Scientist: The target is Ala-tRNA(Pro) deacylase: MTSSLYDRLIADLDAAGAGYRLIDHAPEGRTELVSEMRGNEVSHAAKCLIVMVKIGKKEKRFVLAVVPGDAKLDLQAVKALYGGTYVAFADKERAEELAGSVSGTVLPFSYRPDLELVVDPALLAVPEIYFNAARLDRSMALCTKDYVLVAAPRTERIT

The starting minibinder is: SKNWIEVIMTEDIYKLLKKRMKEHLGDDPEVFVPLEEIKSINLLKNKKGTLTVQFVMTNGQLFYFDFPADEADEVKREVLKLAQ

In silico complex, binder last:
């Protein structure tokens, strides 16, 4: 792995003057458990899920769906956004390839044109969001306004 | 508030659904998981006339496929007949 995903994140945030804090903890990627370790409300955690949507026989779209940690992603809503016929979570190998990191460390940022970032507005209502920063043992608390400016997400109700 | 019908997955139902879904999705390997990884399905006839098939995986994950309205009643009938 290049070390560049974490370094890329930090460089982008620093270049934007974004307000963030880094939080070291025991390795953990499960949203509820790591929220306890970090001391944040689970609803302030950014739960990052990669979804595959089929649009007919030849077209696939991959979506980085970001929702509050205590919310359930509505896969049907994601399917509807793209006019798809089939929707599923991407399989583990594909999801890790698209994210550039292992399960539990997927960032709420996309660095790929073939992975569209879609964020539920409920997450954007909290003052700062929490997520594993491309590592199982390090997380970030990021000012939500700065997240929106840097990530420029598509905002859609997907919960 | 939705009225899903739960059906236990069997080889006959799997073959039927795979055949009927292939007409719409082709042979994409990311769509068709092994039978052994599917615990059950849930069926919902939508107000617009389509049939949603929710696949419940043994690991708890869910997939969703919609049959168009002109196939929905037939597919539902075929699945339920095989589930008897």
């Amino acid at each position: 792995m290049t070390s560049s995903l974490y370094d890329r994140l930090i460089a982008d945030l620093d270049a934007a003057g974004a307000g963030y804090r880094l939080i070291d903890h025991a390795p953990e990627g499960r949203t509820e458990l790591v929220s306890e370790m970090r001391g944040n409300e689970v609803s302030h955690a950014a739960k990052c899920l990669i979804v595959m949507v089929k649009i007919g026989k030849k077209e696939k779209r991959f979506v980085l769906a970001v929702v509050p940690g205590d919310a359930k992603l509505d896969l049907q809503a994601v399917k509807a956004l793209y006019g798809g016929t089939y929707v599923a979570f991407a399989d583990k190998e594909r999801a890790e390839e698209l994210a550039g990191s292992v399960s539990g460390t997927v960032l709420p940022f996309s660095y790929r044109p073939d992975l569209e970032l879609v964020v539920d507005p409920a997450l954007l209502a909290v003052p700062e969001i929490y997520f594993n920063a491309a590592r199982l043992d390090r997380s970030m608390a990021l000012c939500t306004k700065d997240y929106v400016l840097v990530a420029a997400p598509r905002t859609e109700r997907i919960t | 508030s939705k009225n899903w019908i739960e059906v236990i997955m069997t080889e006959d139902i799997y073959k039927l659904l795979k055949k009927r879904m292939k007409e719409h999705l082709g042979d994409d390997p990311e769509v068709f998981v092994p039978l052994e990884e599917i615990k059950s399905i849930n069926l919902l006839k939508n107000k617009k006339g389509t049939l949603t098939v929710q696949f419940v995986m043994t690991n708890g994950q869910l997939f969703y496929f919609d049959f168009p309205a002109d196939e929905a009643d037939e597919v539902k009938r075929e699945v339920l007949k095989l589930a008897q």

All structures and binding outcomes here are computed predictions, not measurements.

Tell me if L25W+E30W in the binder compromises binding.

Colleague: Yes, predicted binding is severely compromised. Binder L25, in helix 1, rests against target K54 and Y86, while loop residue E30 forms salt bridges with target K60 and R94. The mutant has no reliable bound arrangement. Added bulk or lost charge could be responsible.

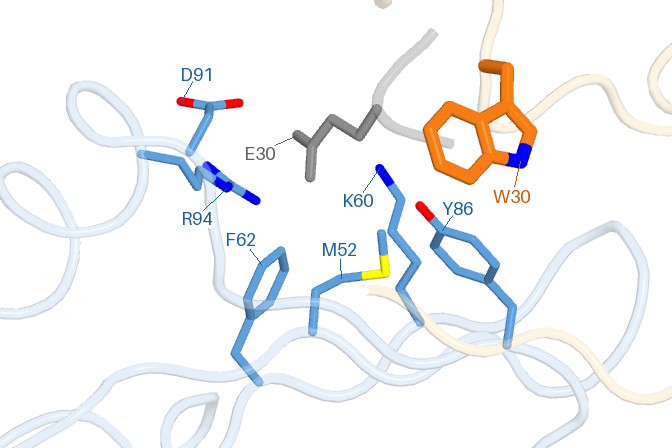
E30W overlaid on the earlier pose near target K60 and R94, with the old side chain gray, the new one orange and target residues blue. The close-ups each come from a single predicted structure, whose polar contacts are dashed; the text counts only contacts that most of the models share.

Scientist: Is D28W+Y64L worse at binding than the best design so far?

Colleague: Yes, it is predicted to be far worse. Binder D28, in a loop, pairs with target K54 and K60, and Y64 on strand 4 lies against target L75, Q76 and V87. With both the acid and that aromatic ring replaced, no convincing complex emerges.

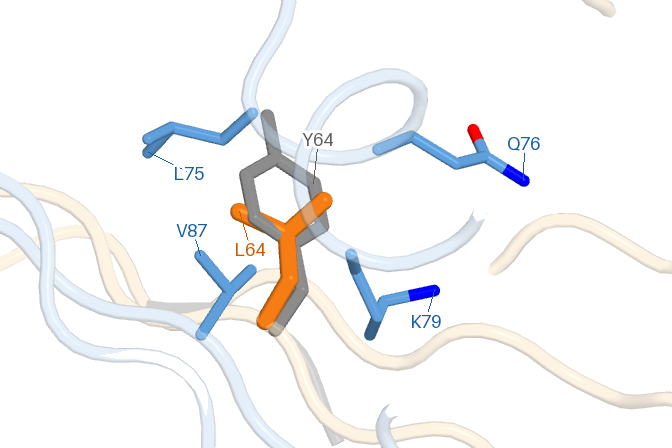
Y64L beside target L75, Q76, K79 and V87.

Scientist: Characterise the binding outcome of D28L alone.

Colleague: Greatly impaired binding is predicted, and the binder's placement becomes uncertain. Leucine is close to aspartate in size but cannot form salt bridges with target K54 and K60, which suggests that the charge matters here.

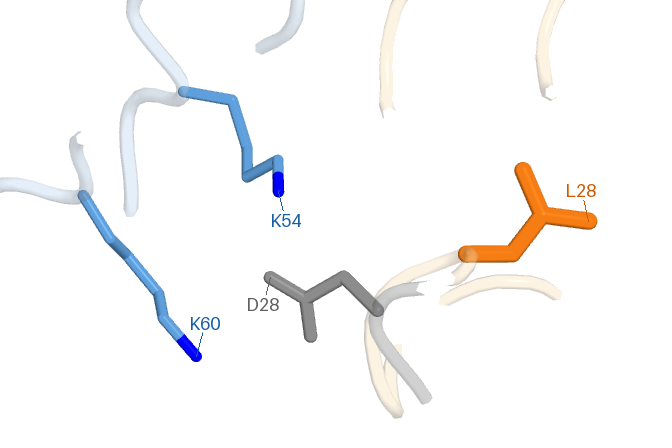
D28L beside target K54 and K60.

Scientist: Say whether L25Y+F65E hurts or helps binding.

Colleague: It hurts predicted binding badly, leaving no dependable fit. Binder L25 and F65, on strand 4, both contact target Y86, and F65 also meets target T85. Tyrosine may crowd this patch, or glutamate may be costly to bury there.

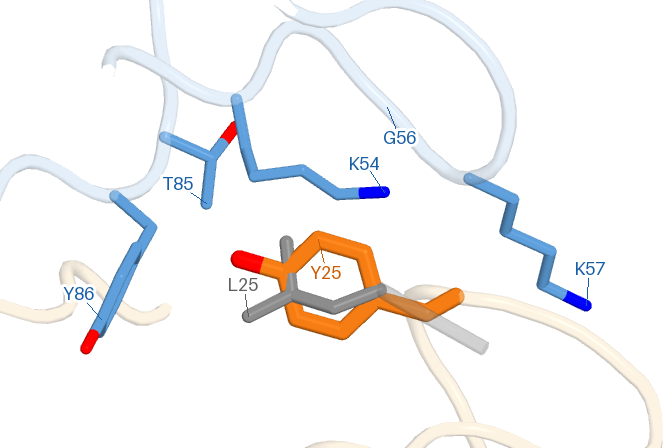
L25Y overlaid on the earlier pose near target K54, G56 and Y86.

Scientist: Characterise the effect of D66Q on binding.

Colleague: Very unfavourable: modelled binding suffers, with no clear docking position. Binder D66, on strand 4, makes a salt bridge with target K79 and a backbone hydrogen bond with target T85. Glutamine could in principle keep the backbone bond, so lost charge is the likelier cause.

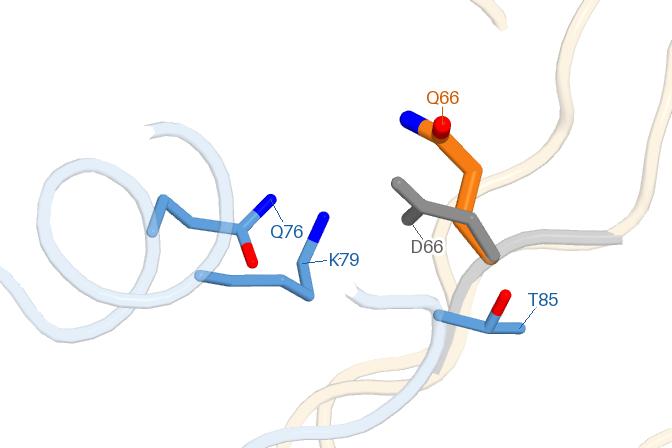
D66Q overlaid on the earlier pose near target Q76, K79 and T85.

Scientist: Does Q61G+L62K+F65I compromise binding?

Colleague: Yes, heavily, according to the prediction. On binder strand 4, Q61 grazes target F89, L62 brushes target L75, A88 and F89, and F65 sits against target T85 and Y86. The mutant cannot be placed reliably. Glycine may loosen the strand, lysine adds charge near a lysine-rich surface, and isoleucine lacks the ring, but their effects can't be separated.

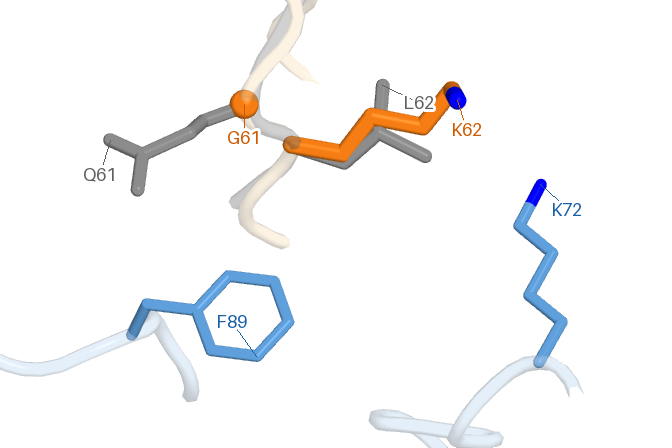
L62K and Q61G overlaid on the earlier pose near target K72 and F89.

Scientist: Is H24Q+Y64F a worse binder than the best design so far?

Colleague: Yes, much worse in the prediction, with no settled interface. Binder H24, in helix 1, only skims target G56 and K57. Phenylalanine keeps the ring that binder Y64 sets against target L75, Q76 and V87, losing just the hydroxyl. The contacts don't readily explain so large a drop.

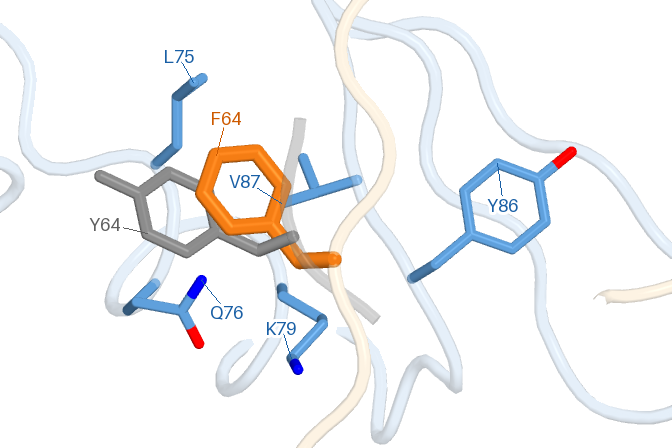
Y64F beside target L75, Q76 and V87.

Scientist: What is the binding outcome of D28V+L62F+Y64T?

Colleague: Sharply impaired binding is expected, and the new contacts are uncertain. The binder loses the acid facing target K54 and K60, gains bulk at the lightly engaged position 62, and gives up the ring against target L75 and Q76. Judging by D28L, the first replacement might be enough.

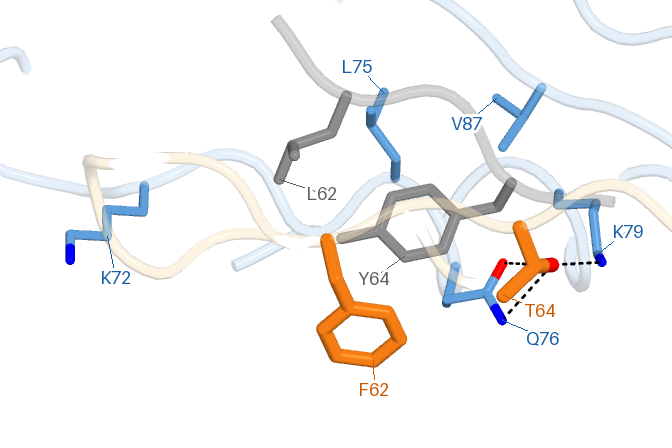
Y64T and L62F near target K72, L75, Q76 and V87.

Scientist: Does H24D+E30V hurt or help?

Colleague: It hurts computed binding greatly, and no credible complex results. Valine at binder position 30 cannot pair with target K60 and R94. The new acid at binder position 24, near target K57, evidently doesn't compensate and may do harm itself.

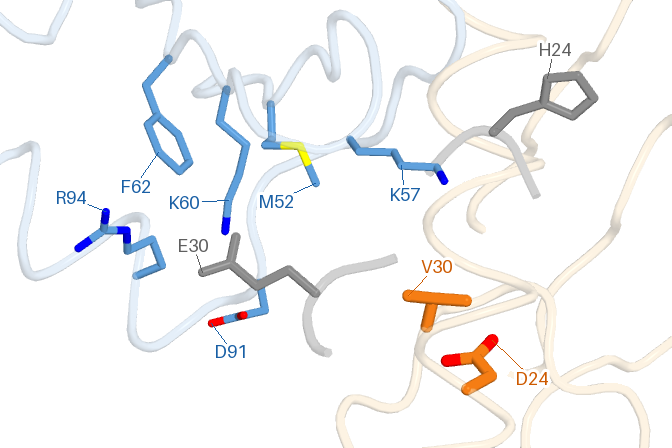
E30V and H24D overlaid on the earlier pose near target K57, K60 and R94.

Scientist: Characterise the effect of V33G on binding.

Colleague: Favourable: predicted binding improves, and this becomes the best design so far. Neither valine nor glycine at this loop position keeps steady contact with the target. Nearby, however, binder E30 now leans on target M52, and binder F32 gains a backbone hydrogen bond to target Y86. Glycine's backbone freedom may let the loop settle more snugly.

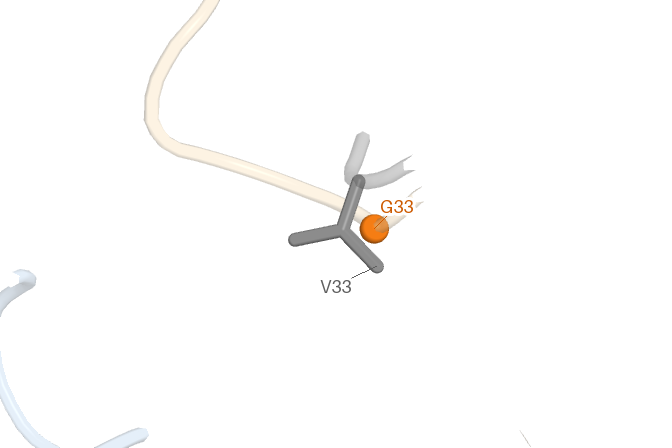
V33G, with no target residue close enough to be drawn.

Scientist: With V33G carried forward, tell me if W4Y+D28S+D66E compromises binding.

Colleague: Yes, predicted binding falls steeply, without a trustworthy fit. Binder W4, in a loop, only brushes target Q76. Serine removes the charge facing target K54 and K60, while glutamate lengthens the acid paired with target K79. Any of these could contribute.

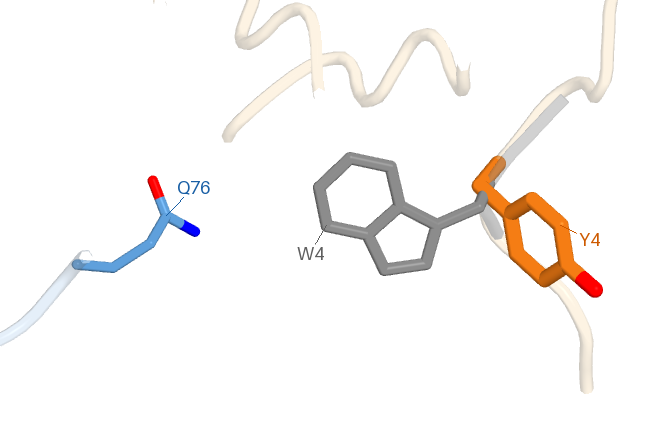
W4Y overlaid on the earlier pose near target Q76.

Scientist: Is M21Y+E30F worse at binding than the best design so far?

Colleague: Yes, far worse as modelled, with no definite bound position. Binder M21 nestles against target Y86, where a rigid tyrosine may not fit. Phenylalanine at binder position 30 might still reach target M52, but cannot replace the salt bridges to target K60 and R94.

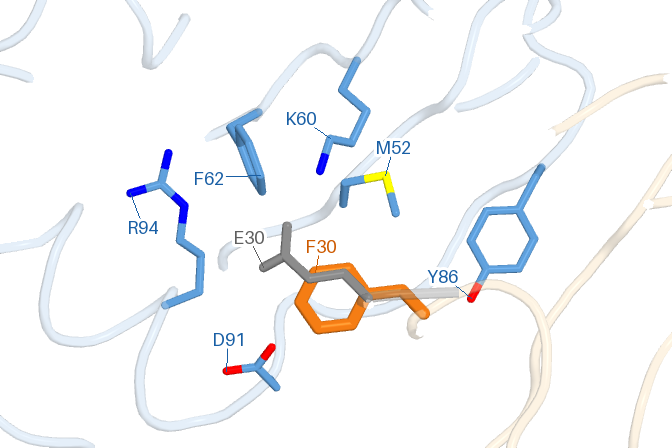
E30F beside target M52, K60, Y86 and R94.

Scientist: Characterise the binding outcome of D28E+L62K.

Colleague: Predicted binding is strongly impaired, and the interface is unresolved. Glutamate keeps binder D28's charge, but may be too long to pair well with target K54 and K60. Alternatively, lysine may be unwelcome where binder L62 grazes target L75. Both mutants containing L62K fare poorly, though neither isolates it.

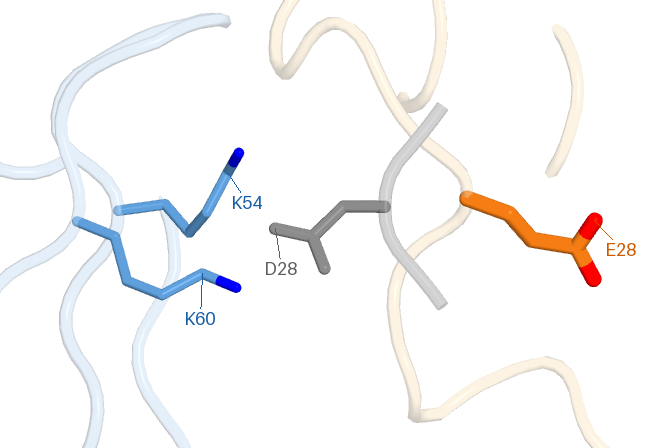
D28E overlaid on the earlier pose near target K54 and K60.

Scientist: Say whether T50I+L62V hurts or helps binding.

Colleague: It helps predicted binding, so both replacements are kept. Binder position 50, on strand 3, has no lasting target contact before or after, and V62 touches target L75 as lightly as leucine does. The contacts don't explain the gain, although branched hydrophobic residues like these generally suit strands.

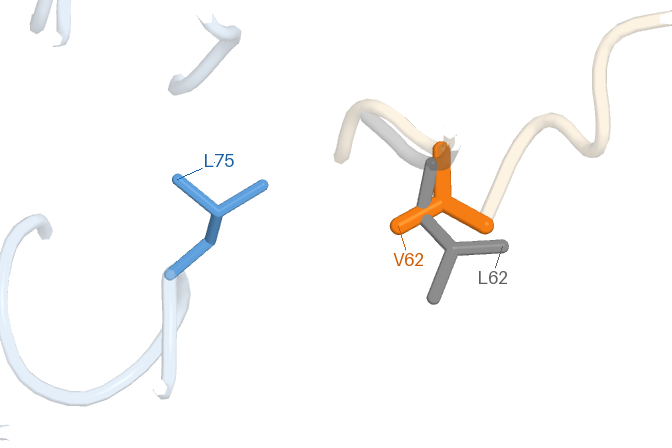
L62V beside target L75.

Scientist: What effect does adding K2G+F32M+I38L have on binding?

Colleague: A favourable one: computed binding improves, making this the best design so far. All three lie in binder loops. Positions 2 and 38 make no persistent target contact either way, and M32 keeps the backbone hydrogen bond to target Y86, which needs no particular side chain. The contacts reveal no cause, and no single replacement can take the credit.

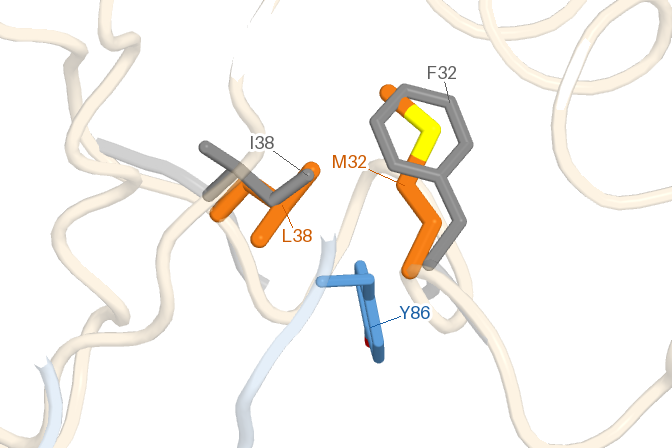
F32M and I38L with target Y86.

Scientist: Tell me if L25V+D28A compromises binding.

Colleague: Yes, a large loss is predicted, with no reliable placement, so neither replacement is kept. The shorter valine may not reach across target K54, G56 and Y86 as binder L25 does, and alanine forfeits binder D28's salt bridges to target K54 and K60.

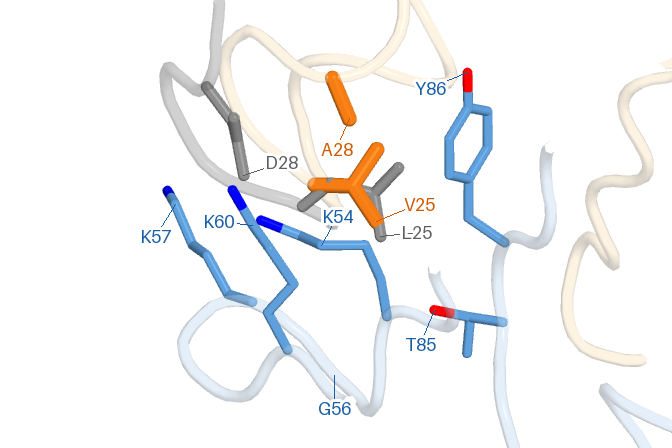
L25V and D28A near target K54, G56, K60 and Y86.

Scientist: Which design is best overall?

Colleague: The one carrying K2G+F32M+V33G+I38L+T50I+L62V, which has a confidently modelled interface and is predicted to bind far better than the start: SGNWIEVIMTEDIYKLLKKRMKEHLGDDPEVMGPLEELKSINLLKNKKGILTVQFVMTNGQVFYFDFPADEADEVKREVLKLAQ

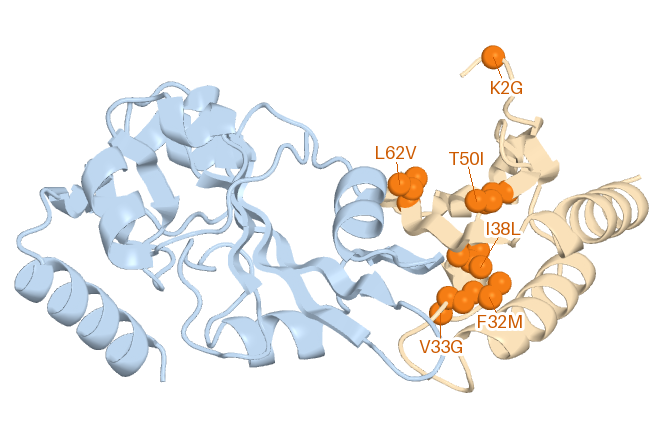
The whole final complex, with the target pale blue, the binder pale orange and side chains that differ from the start as orange spheres.

Scientist: What does this target want from a binder?

Colleague: The predictions favour acids facing its basic residues: binder D28 with target K54 and K60, binder E30 with target K60 and R94, and binder D66 with target K79. Single replacements support D28 and D66, whereas E30 changes only in combinations.

They also favour hydrophobic side chains around target Y86, supplied by binder M21, L25, V31, F63 and F65, and a tyrosine at binder position 64 against target L75, Q76 and V87. Binder Y64 and D66 align strand 4 through backbone hydrogen bonds with target V87 and T85, while binder H24, L25 and M32 add backbone bonds to target K57, K54 and Y86, respectively.

The predictions argue against neutralising those acids and, less directly, against resizing the central hydrophobic residues or putting lysine at binder position 62. They favour preserving that core and making changes around it, most clearly a glycine at binder position 33, beside the loop residues that contact the target.